Client: The target is the small subunit of a bacterial nitrite reductase (NAD(P)H).

Target sequence: MSWISVCGIDDVSEDEPKAVEINDKKIGVFVIDENYFAIENVCPHAFALLTEGVIEDQTVECPLHEAIFDIQTGQLKSGPGCRDLCTYPVRVEDQQIQIQL

Starting minibinder sequence: GRPTKRERKHLANRVAMAYFERIKDIVMTRAQKAAAAERIAALTVAEAERLLGDRLTEKEVRAVQLYARYLFFGPR

In silico complex, binder last:
């Protein structure tokens, strides 16, 4: 298992998460209190990108529907029933954000 | 207090839906639907800013545009 560099630390902020695609997987990189999190970026209800959604209180709300997911765990917290999001390990090395698939 | 980011989104979407409801039964080509979605997005941004007394961010505007297109082209 290897770590993949996906963007620089300056490419992501709390209000500007980063959409990345790695091996045909769409992943959103989020920042909460200087900590980085990587979750599946496609909302299970629709093919909307969660990085375009509303980030508030450590959650993200789908831009098209009212599904709310915990950014740290990928867990569905509120809204229509659907599966939780996949999450991915994240680290920072040499000012690069890296994800492990 | 001031509306949260989530409340701002919900307000904008309600405004967009209200505009959409006025024209949803008009038979339109795909090109006409795309143009109507653009008009609804622009009207929605203006009305939401008026109701909030505040400018929408660029991200919020993109979200309105996305939602307006979804109203015409999303799954039923």
């Amino acid at each position: 298992m290897s770590w993949i560099s996906v963007c620089g630390i300056d490419d992501v902020s709390e209000d500007e998460p980063k959409a990345v695609e790695i091996n045909d997987k769409k992943i959103g990189v989020f920042v909460i209190d200087e900590n980085y999190f990587a979750i599946e970026n496609v909302c299970p209800h629709a093919f909307a990108l969660l990085t375009e959604g509303v980030i508030e209180d450590q959650t993200v709300e789908c831009p098209l529907h009212e599904a709310i997911f915990d950014i740290q765990t990928g867990q569905l917290k509120s809204g229509p029933g659907c599966r939780d999001l996949c999450t991915y390990p994240v680290r920072v090395e040499d000012q690069q954000i890296q994800i492990q698939l | 207090g001031r509306p949260t980011k989530r409340e701002r989104k919900h307000l904008a979407n309600r405004v967009a839906m209200a505009y959409f409801e006025r024209i949803k039964d008009i038979v339109m080509t795909r090109a006409q639907k795309a143009a109507a979605a653009e008009r609804i997005a622009a009207l929605t941004v203006a009305e939401a800013e008026r109701l909030l007394g505040d400018r929408l961010t660029e991200k919020e505007v993109r979200a309105v545009q996305l939602y307006a297109r979804y109203l015409f082209f999303g799954p039923r």

Consultant: Every structure and outcome here is a model's prediction, with nothing measured.

Client: In the first trial, is binding to the target diminished in the R6Y variant?

Consultant: Yes, predicted binding is greatly diminished. Arg6, in the binder's first helix, forms salt bridges with the target's Glu56 and Glu61, hydrogen bonds to Thr59 and lies against Val54 and Ile68. With tyrosine, no reliable bound arrangement emerges, probably because a neutral ring cannot pair with two carboxylates as arginine does.

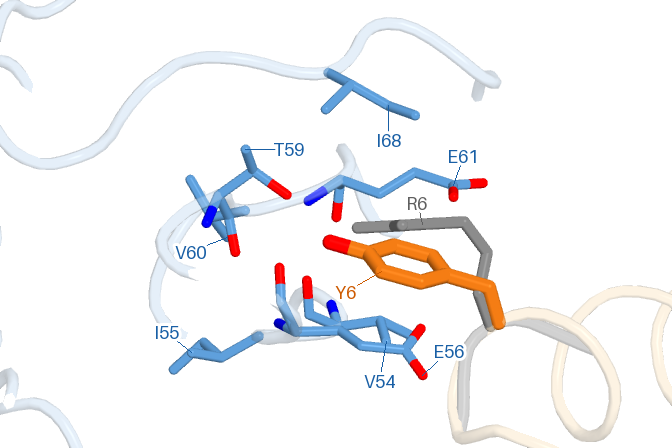
R6Y overlaid on the earlier pose, with the old side chain gray, the new one orange and target residues, including Glu56 and Glu61, blue. Throughout, dashed lines are the polar contacts of just the one model drawn; the text follows the consensus of the predictions, so the two can differ.

Client: Claim: the K59Q variant binds better than the current lead, still the starting design. Agree or disagree?

Consultant: Disagree; it is predicted to bind worse. Lys59, in the binder's third helix, hydrogen bonds to the backbone of the target's Thr51 and Gly53 and rests against Glu52. Glutamine is shorter and uncharged, which may suit that site less well, though the variant's placement is too uncertain to tell.

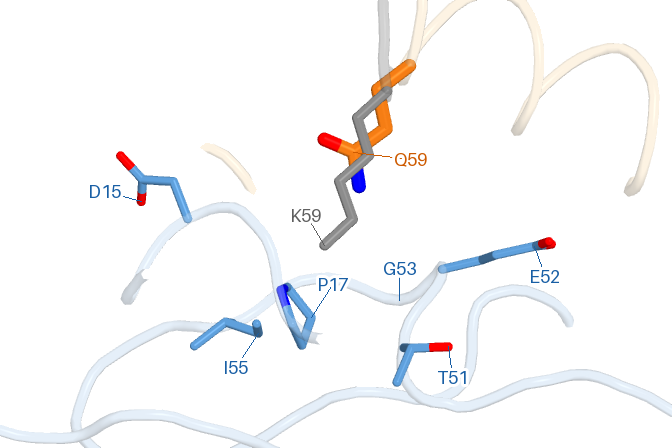
K59Q beside the target's Thr51, Glu52 and Gly53.

Client: Does K9Q disrupt the binder's association with the target?

Consultant: Yes, modelled association is severely disrupted. From the first helix, Lys9 makes a salt bridge with the target's Glu61, hydrogen bonds to the backbone of Cys62 and His65, and touches Val54 and Pro63. The glutamine variant cannot be placed with confidence, suggesting that polarity cannot replace lysine's charge and reach.

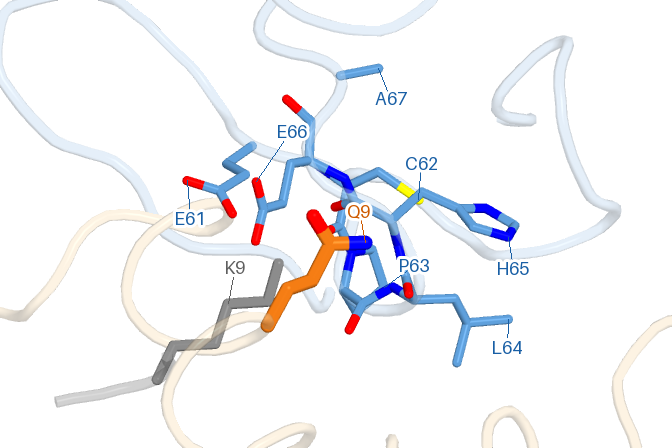
K9Q overlaid on the earlier pose, near the target's Glu61, Cys62 and His65.

Client: Does K59L confer improved recognition of the target?

Consultant: No, predicted recognition worsens sharply, and no dependable pose remains. Leucine's side chain cannot donate lysine's hydrogen bonds to the target backbone. Glutamine is at least a donor, which may explain its smaller penalty.

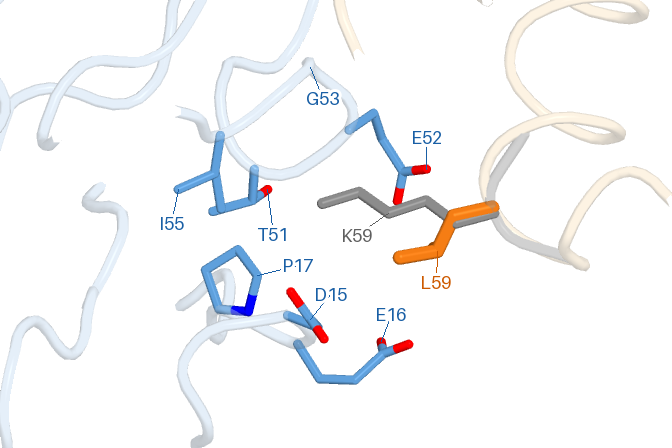
K59L overlaid on the earlier pose, near the target's Thr51, Glu52 and Gly53.

Client: If R2P were adopted, would it be worth keeping for binding purposes?

Consultant: Yes, predicted binding improves, and R2P enters the current lead. Position 2 lies in a loop at the binder's beginning, where neither arginine nor proline steadily touches the target, so the contacts do not explain the gain.

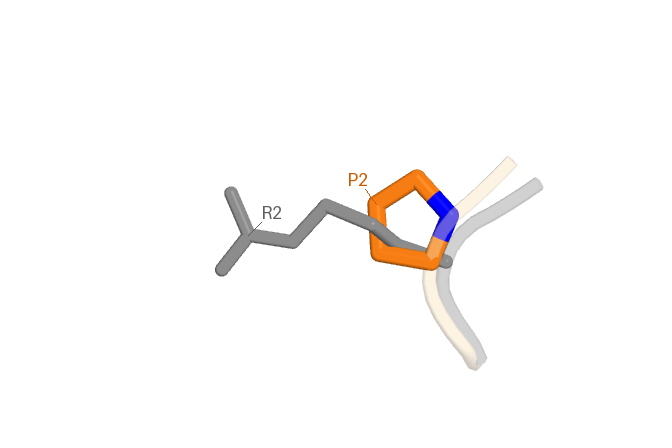
R2P, with no target residue close enough to be drawn.

Client: Is binding diminished in the R6D variant?

Consultant: Yes, greatly, according to the model, which finds no convincing complex. Aspartate puts a short, negative side chain where arginine pairs with the target's Glu56 and Glu61, probably turning attraction into repulsion.

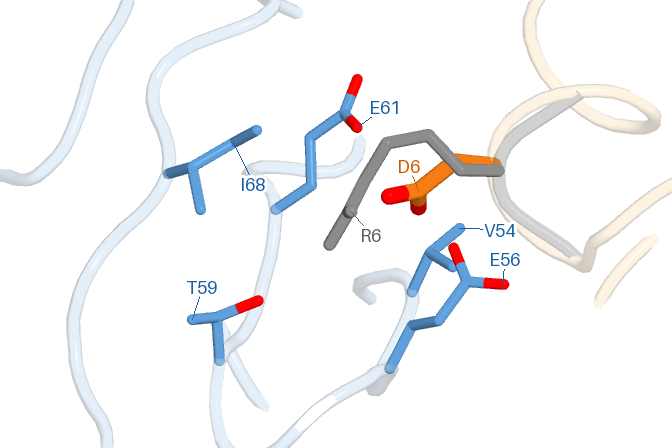
R6D overlaid on the earlier pose, near the target's Glu56, Thr59 and Glu61.

Client: Claim: with Pro2 in the binder, K59L beats the current lead. Agree or disagree?

Consultant: Disagree; it is again predicted to bind far worse, with no trustworthy pose. Lys59 still bonds to the backbone of the target's Thr51 and Gly53 in the current lead, and the proline apparently cannot compensate for its removal.

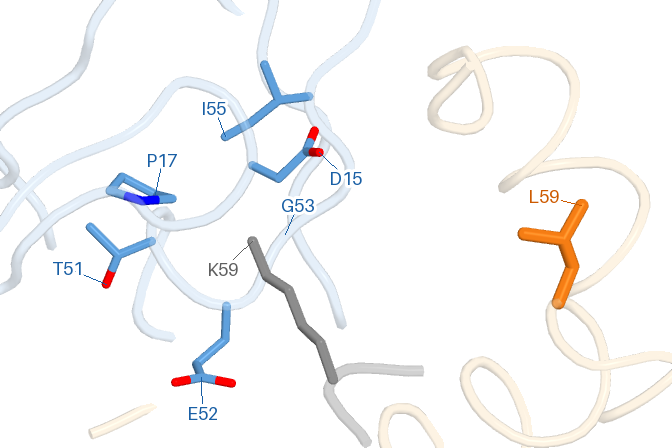
K59L overlaid on the earlier pose, beside the target's Thr51 and Gly53.

Client: Does N13H disrupt association with the target?

Consultant: No, computed association is promoted, and N13H joins R2P in the current lead. Asn13, in the binder's first helix, only grazes the target's Pro63. Histidine hydrogen bonds to that residue's backbone and lies against neighbouring Leu64, so its polar ring plausibly serves both purposes. The binder's Leu66 also gains contact with those two residues, while its Thr4 loses contact with the target's Glu56.

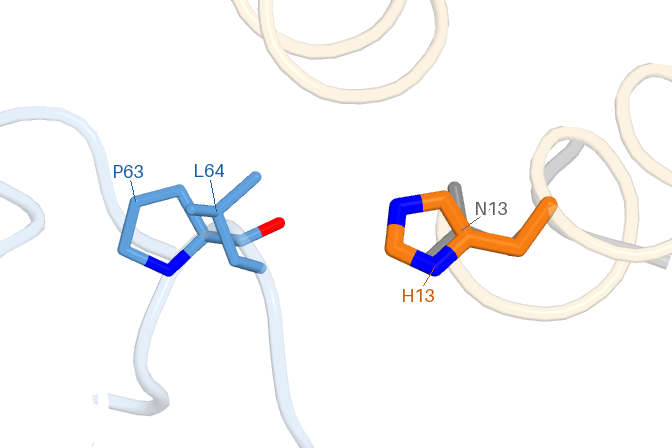
N13H beside the target's Pro63 and Leu64.

Client: Does K5G confer improved recognition?

Consultant: No, predicted recognition is far worse. Lys5, in the binder's first helix, forms a salt bridge with the target's Asp15. Glycine loses it, although its backbone still bonds to the target's Glu56 and the binder's Thr4 adds a hydrogen bond there. Glycine's flexibility may also destabilize the helix.

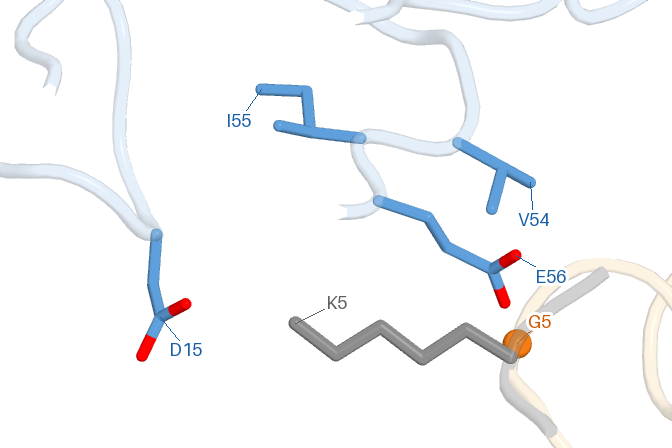
K5G beside the target's Asp15 and Glu56.

Client: Would K5M be worth keeping?

Consultant: No, expected binding declines with it. Methionine only brushes the target's Val54 and Glu56, losing both the salt bridge and the backbone hydrogen bond, while the binder's Thr4 again bonds to Glu56. It suits a helix better than glycine, perhaps softening the loss, but both results point to a need for positive charge.

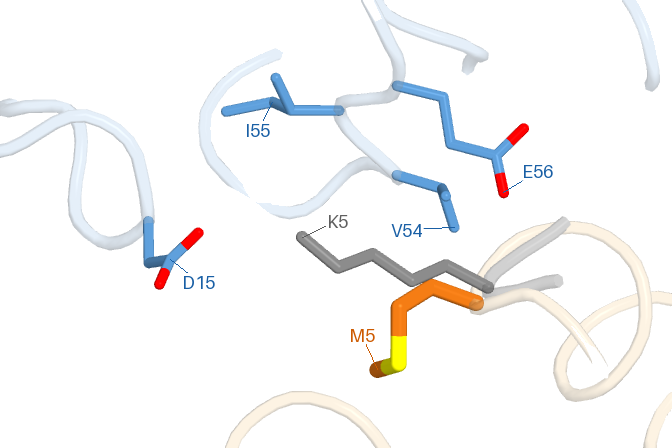
K5M beside the target's Asp15, Val54 and Glu56.

Client: Is binding diminished in the L66I variant?

Consultant: No, predicted binding is about the same, so the current lead keeps Leu66. This third-helix leucine sits against the target's Pro63 and Leu64, whereas isoleucine meets Glu52 and Leu64. Elsewhere some polar contacts appear and some packing disappears. A similar hydrophobic side chain seems to be tolerated.

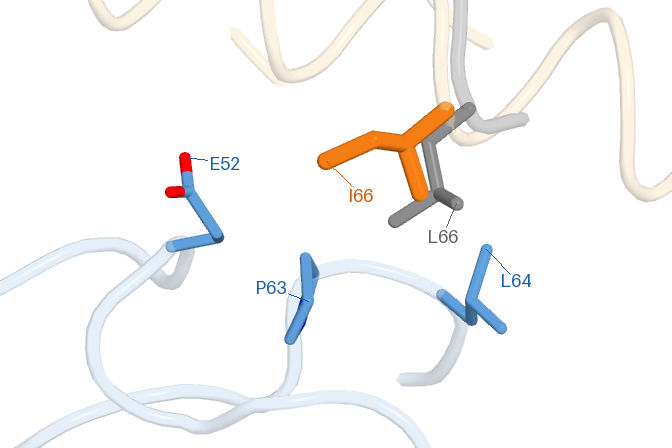
L66I beside the target's Glu52, Pro63 and Leu64.

Client: Claim: the K9Y variant is a better binder than the current lead. Agree or disagree?

Consultant: Disagree; its computed binding is far worse. Tyrosine keeps only the contact with the target's Val54, giving up the Glu61 salt bridge, the Pro63 packing and the backbone bonds to Cys62 and His65. Other contacts shift too, but the likeliest cause is that a hydroxyl on a bulky ring cannot replace lysine's charged tip.

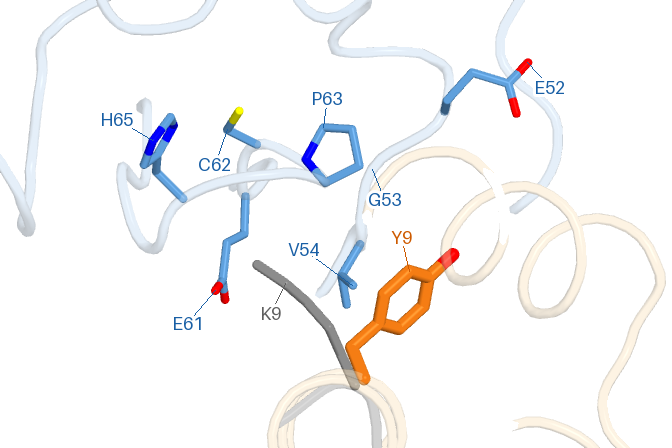
K9Y beside the target's Val54, Glu61, Cys62 and His65.

Client: Does L66E disrupt association?

Consultant: Yes, association is disrupted in the model. Glutamate still touches the target's Leu64 but loses leucine's contact with Pro63. A carboxylate is probably a poor match for this nonpolar patch, particularly on an otherwise acidic surface.

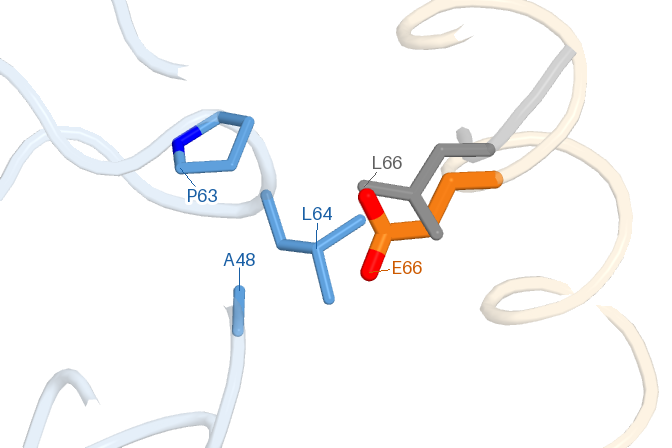
L66E beside the target's Ala48, Pro63 and Leu64.

Client: Does R62H confer improved recognition?

Consultant: No, modelled recognition worsens. Arg62, in the binder's third helix, makes a salt bridge with the target's Glu52, which the shorter, mostly neutral histidine scarcely reaches. The binder's Leu66 also comes away from the target's Pro63 and Leu64, so both losses may contribute.

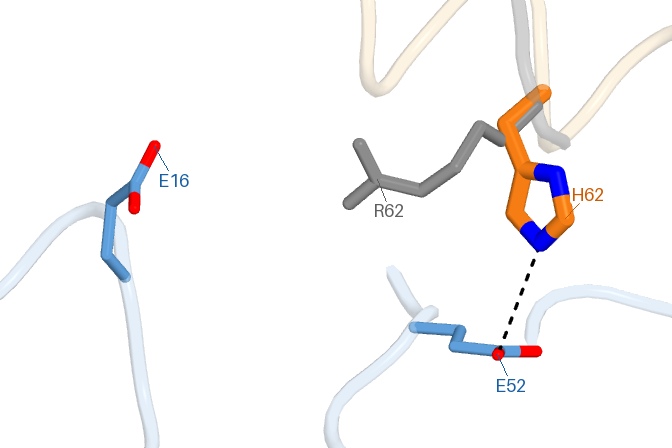
R62H beside the target's Glu16 and Glu52.

Client: If A63Q were adopted, would it be worth keeping?

Consultant: Yes, predicted binding improves, and A63Q joins the current lead. Ala63, in the binder's third helix, hardly meets the target's Glu52. Glutamine reaches the backbone of Glu52 and Gly53 and hydrogen bonds to both, a likely source of the gain. Elsewhere, the binder's Arg6 and Lys59 gain bonds to the target backbone at Glu56 and Asp15 respectively, and its Arg62 adds a salt bridge with the target's Glu16, although its Lys9 loses some packing.

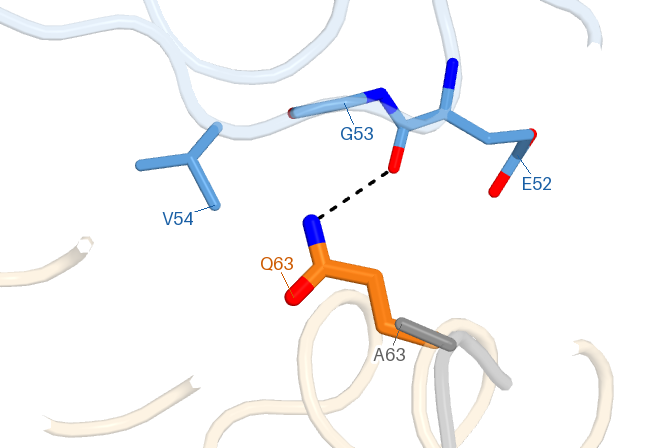
A63Q beside the target's Glu52, Gly53 and Val54.

Client: Is binding diminished in the R76Q variant?

Consultant: No, computed binding is essentially unchanged, and the change is not carried forward. Neither residue makes lasting contact with the target from the binder's terminal loop, which suggests that positive charge matters mainly where it has a partner.

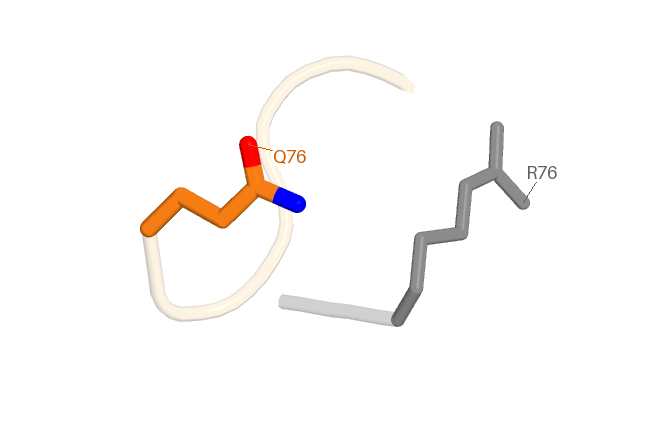
R76Q with the old binder overlaid on the new pose and no target residue near enough to draw.

Client: Claim: the R6E variant binds better than the current lead. Agree or disagree?

Consultant: Disagree; it is predicted to bind far worse and has no well-defined pose. Glutamate is longer than aspartate but brings the same negative charge toward the target's Glu56 and Glu61, and it cannot reproduce arginine's salt bridges.

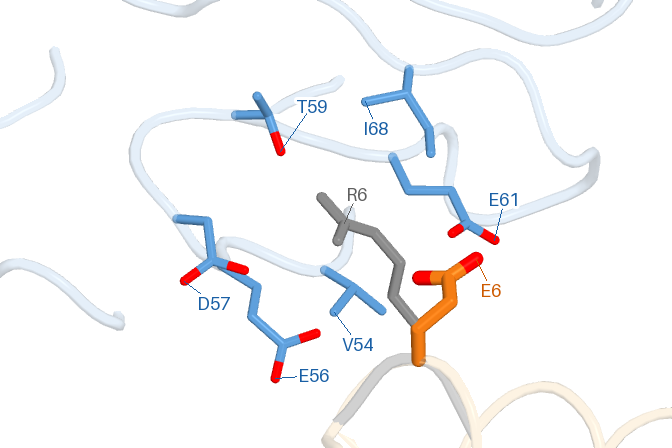
R6E overlaid on the earlier pose, near the target's Glu56, Asp57 and Glu61.

Client: Does K9F disrupt association?

Consultant: Yes, predicted association is disrupted. Phenylalanine lies against the target's Val54, Glu61 and Pro63, but lacks lysine's salt bridge and its bonds to the backbone. That broader packing may explain why it costs less than tyrosine, though the two are compared with different leads.

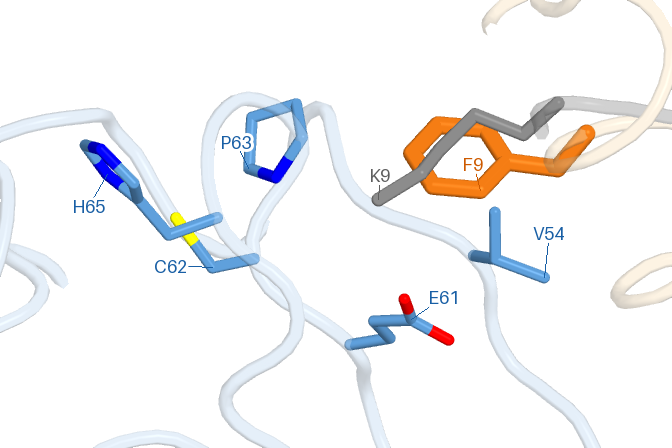
K9F beside the target's Val54, Glu61 and Pro63.

Client: Does F72V confer improved recognition?

Consultant: No; modelled recognition is about the same, so the binder keeps Phe72. This third-helix position has no consistent contact with the target as either phenylalanine or valine.

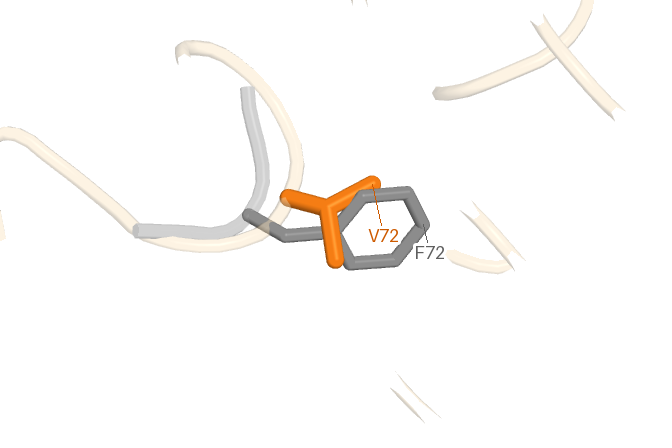
F72V, with no target residue close enough to be drawn.

Client: Which design is best overall?

Consultant: The one carrying R2P, N13H and A63Q, which is predicted to bind far better than the start, with a confidently modelled interface.

Its sequence: GPPTKRERKHLAHRVAMAYFERIKDIVMTRAQKAAAAERIAALTVAEAERLLGDRLTEKEVRQVQLYARYLFFGPR

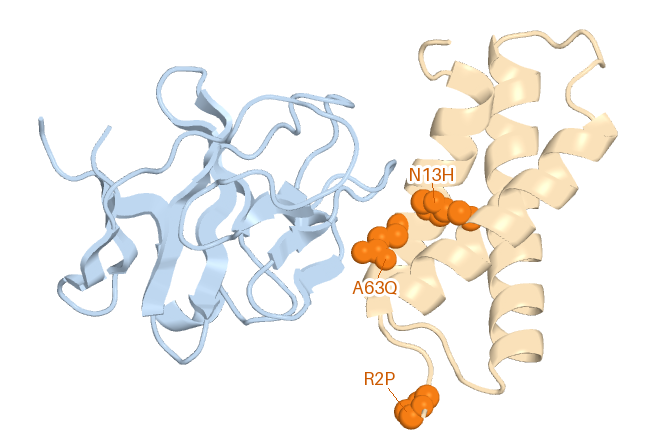
The whole final complex, with the target pale blue, the binder pale orange and the side chains changed by R2P, N13H and A63Q as orange spheres.

Client: What does this target want from a binder?

Consultant: The predictions favor long, positive side chains facing its acidic residues and exposed backbone. On the binder's first helix, that means Lys5 for the target's Asp15, Arg6 for Glu56 and Glu61, and Lys9 for Glu61 and the backbone of Cys62 and His65. On the third helix, it means Lys59 for the target backbone at Asp15, Thr51 and Gly53, and Arg62 for Glu16 and Glu52.

They also favor polar side chains that reach the target backbone, as the binder's His13 and Gln63 do, and leucine or isoleucine at binder position 66 against the target's Leu64. Proline is preferred to arginine at position 2, for unclear reasons. The binder's His10 and Tyr70 hydrogen bond to the target's Glu61 and His65 respectively, but no trial tests their importance.

The predictions argue against acidic residues at binder positions 6 and 66, and against trading the interface lysines and arginines for neutral residues, even ones that still fit against the target.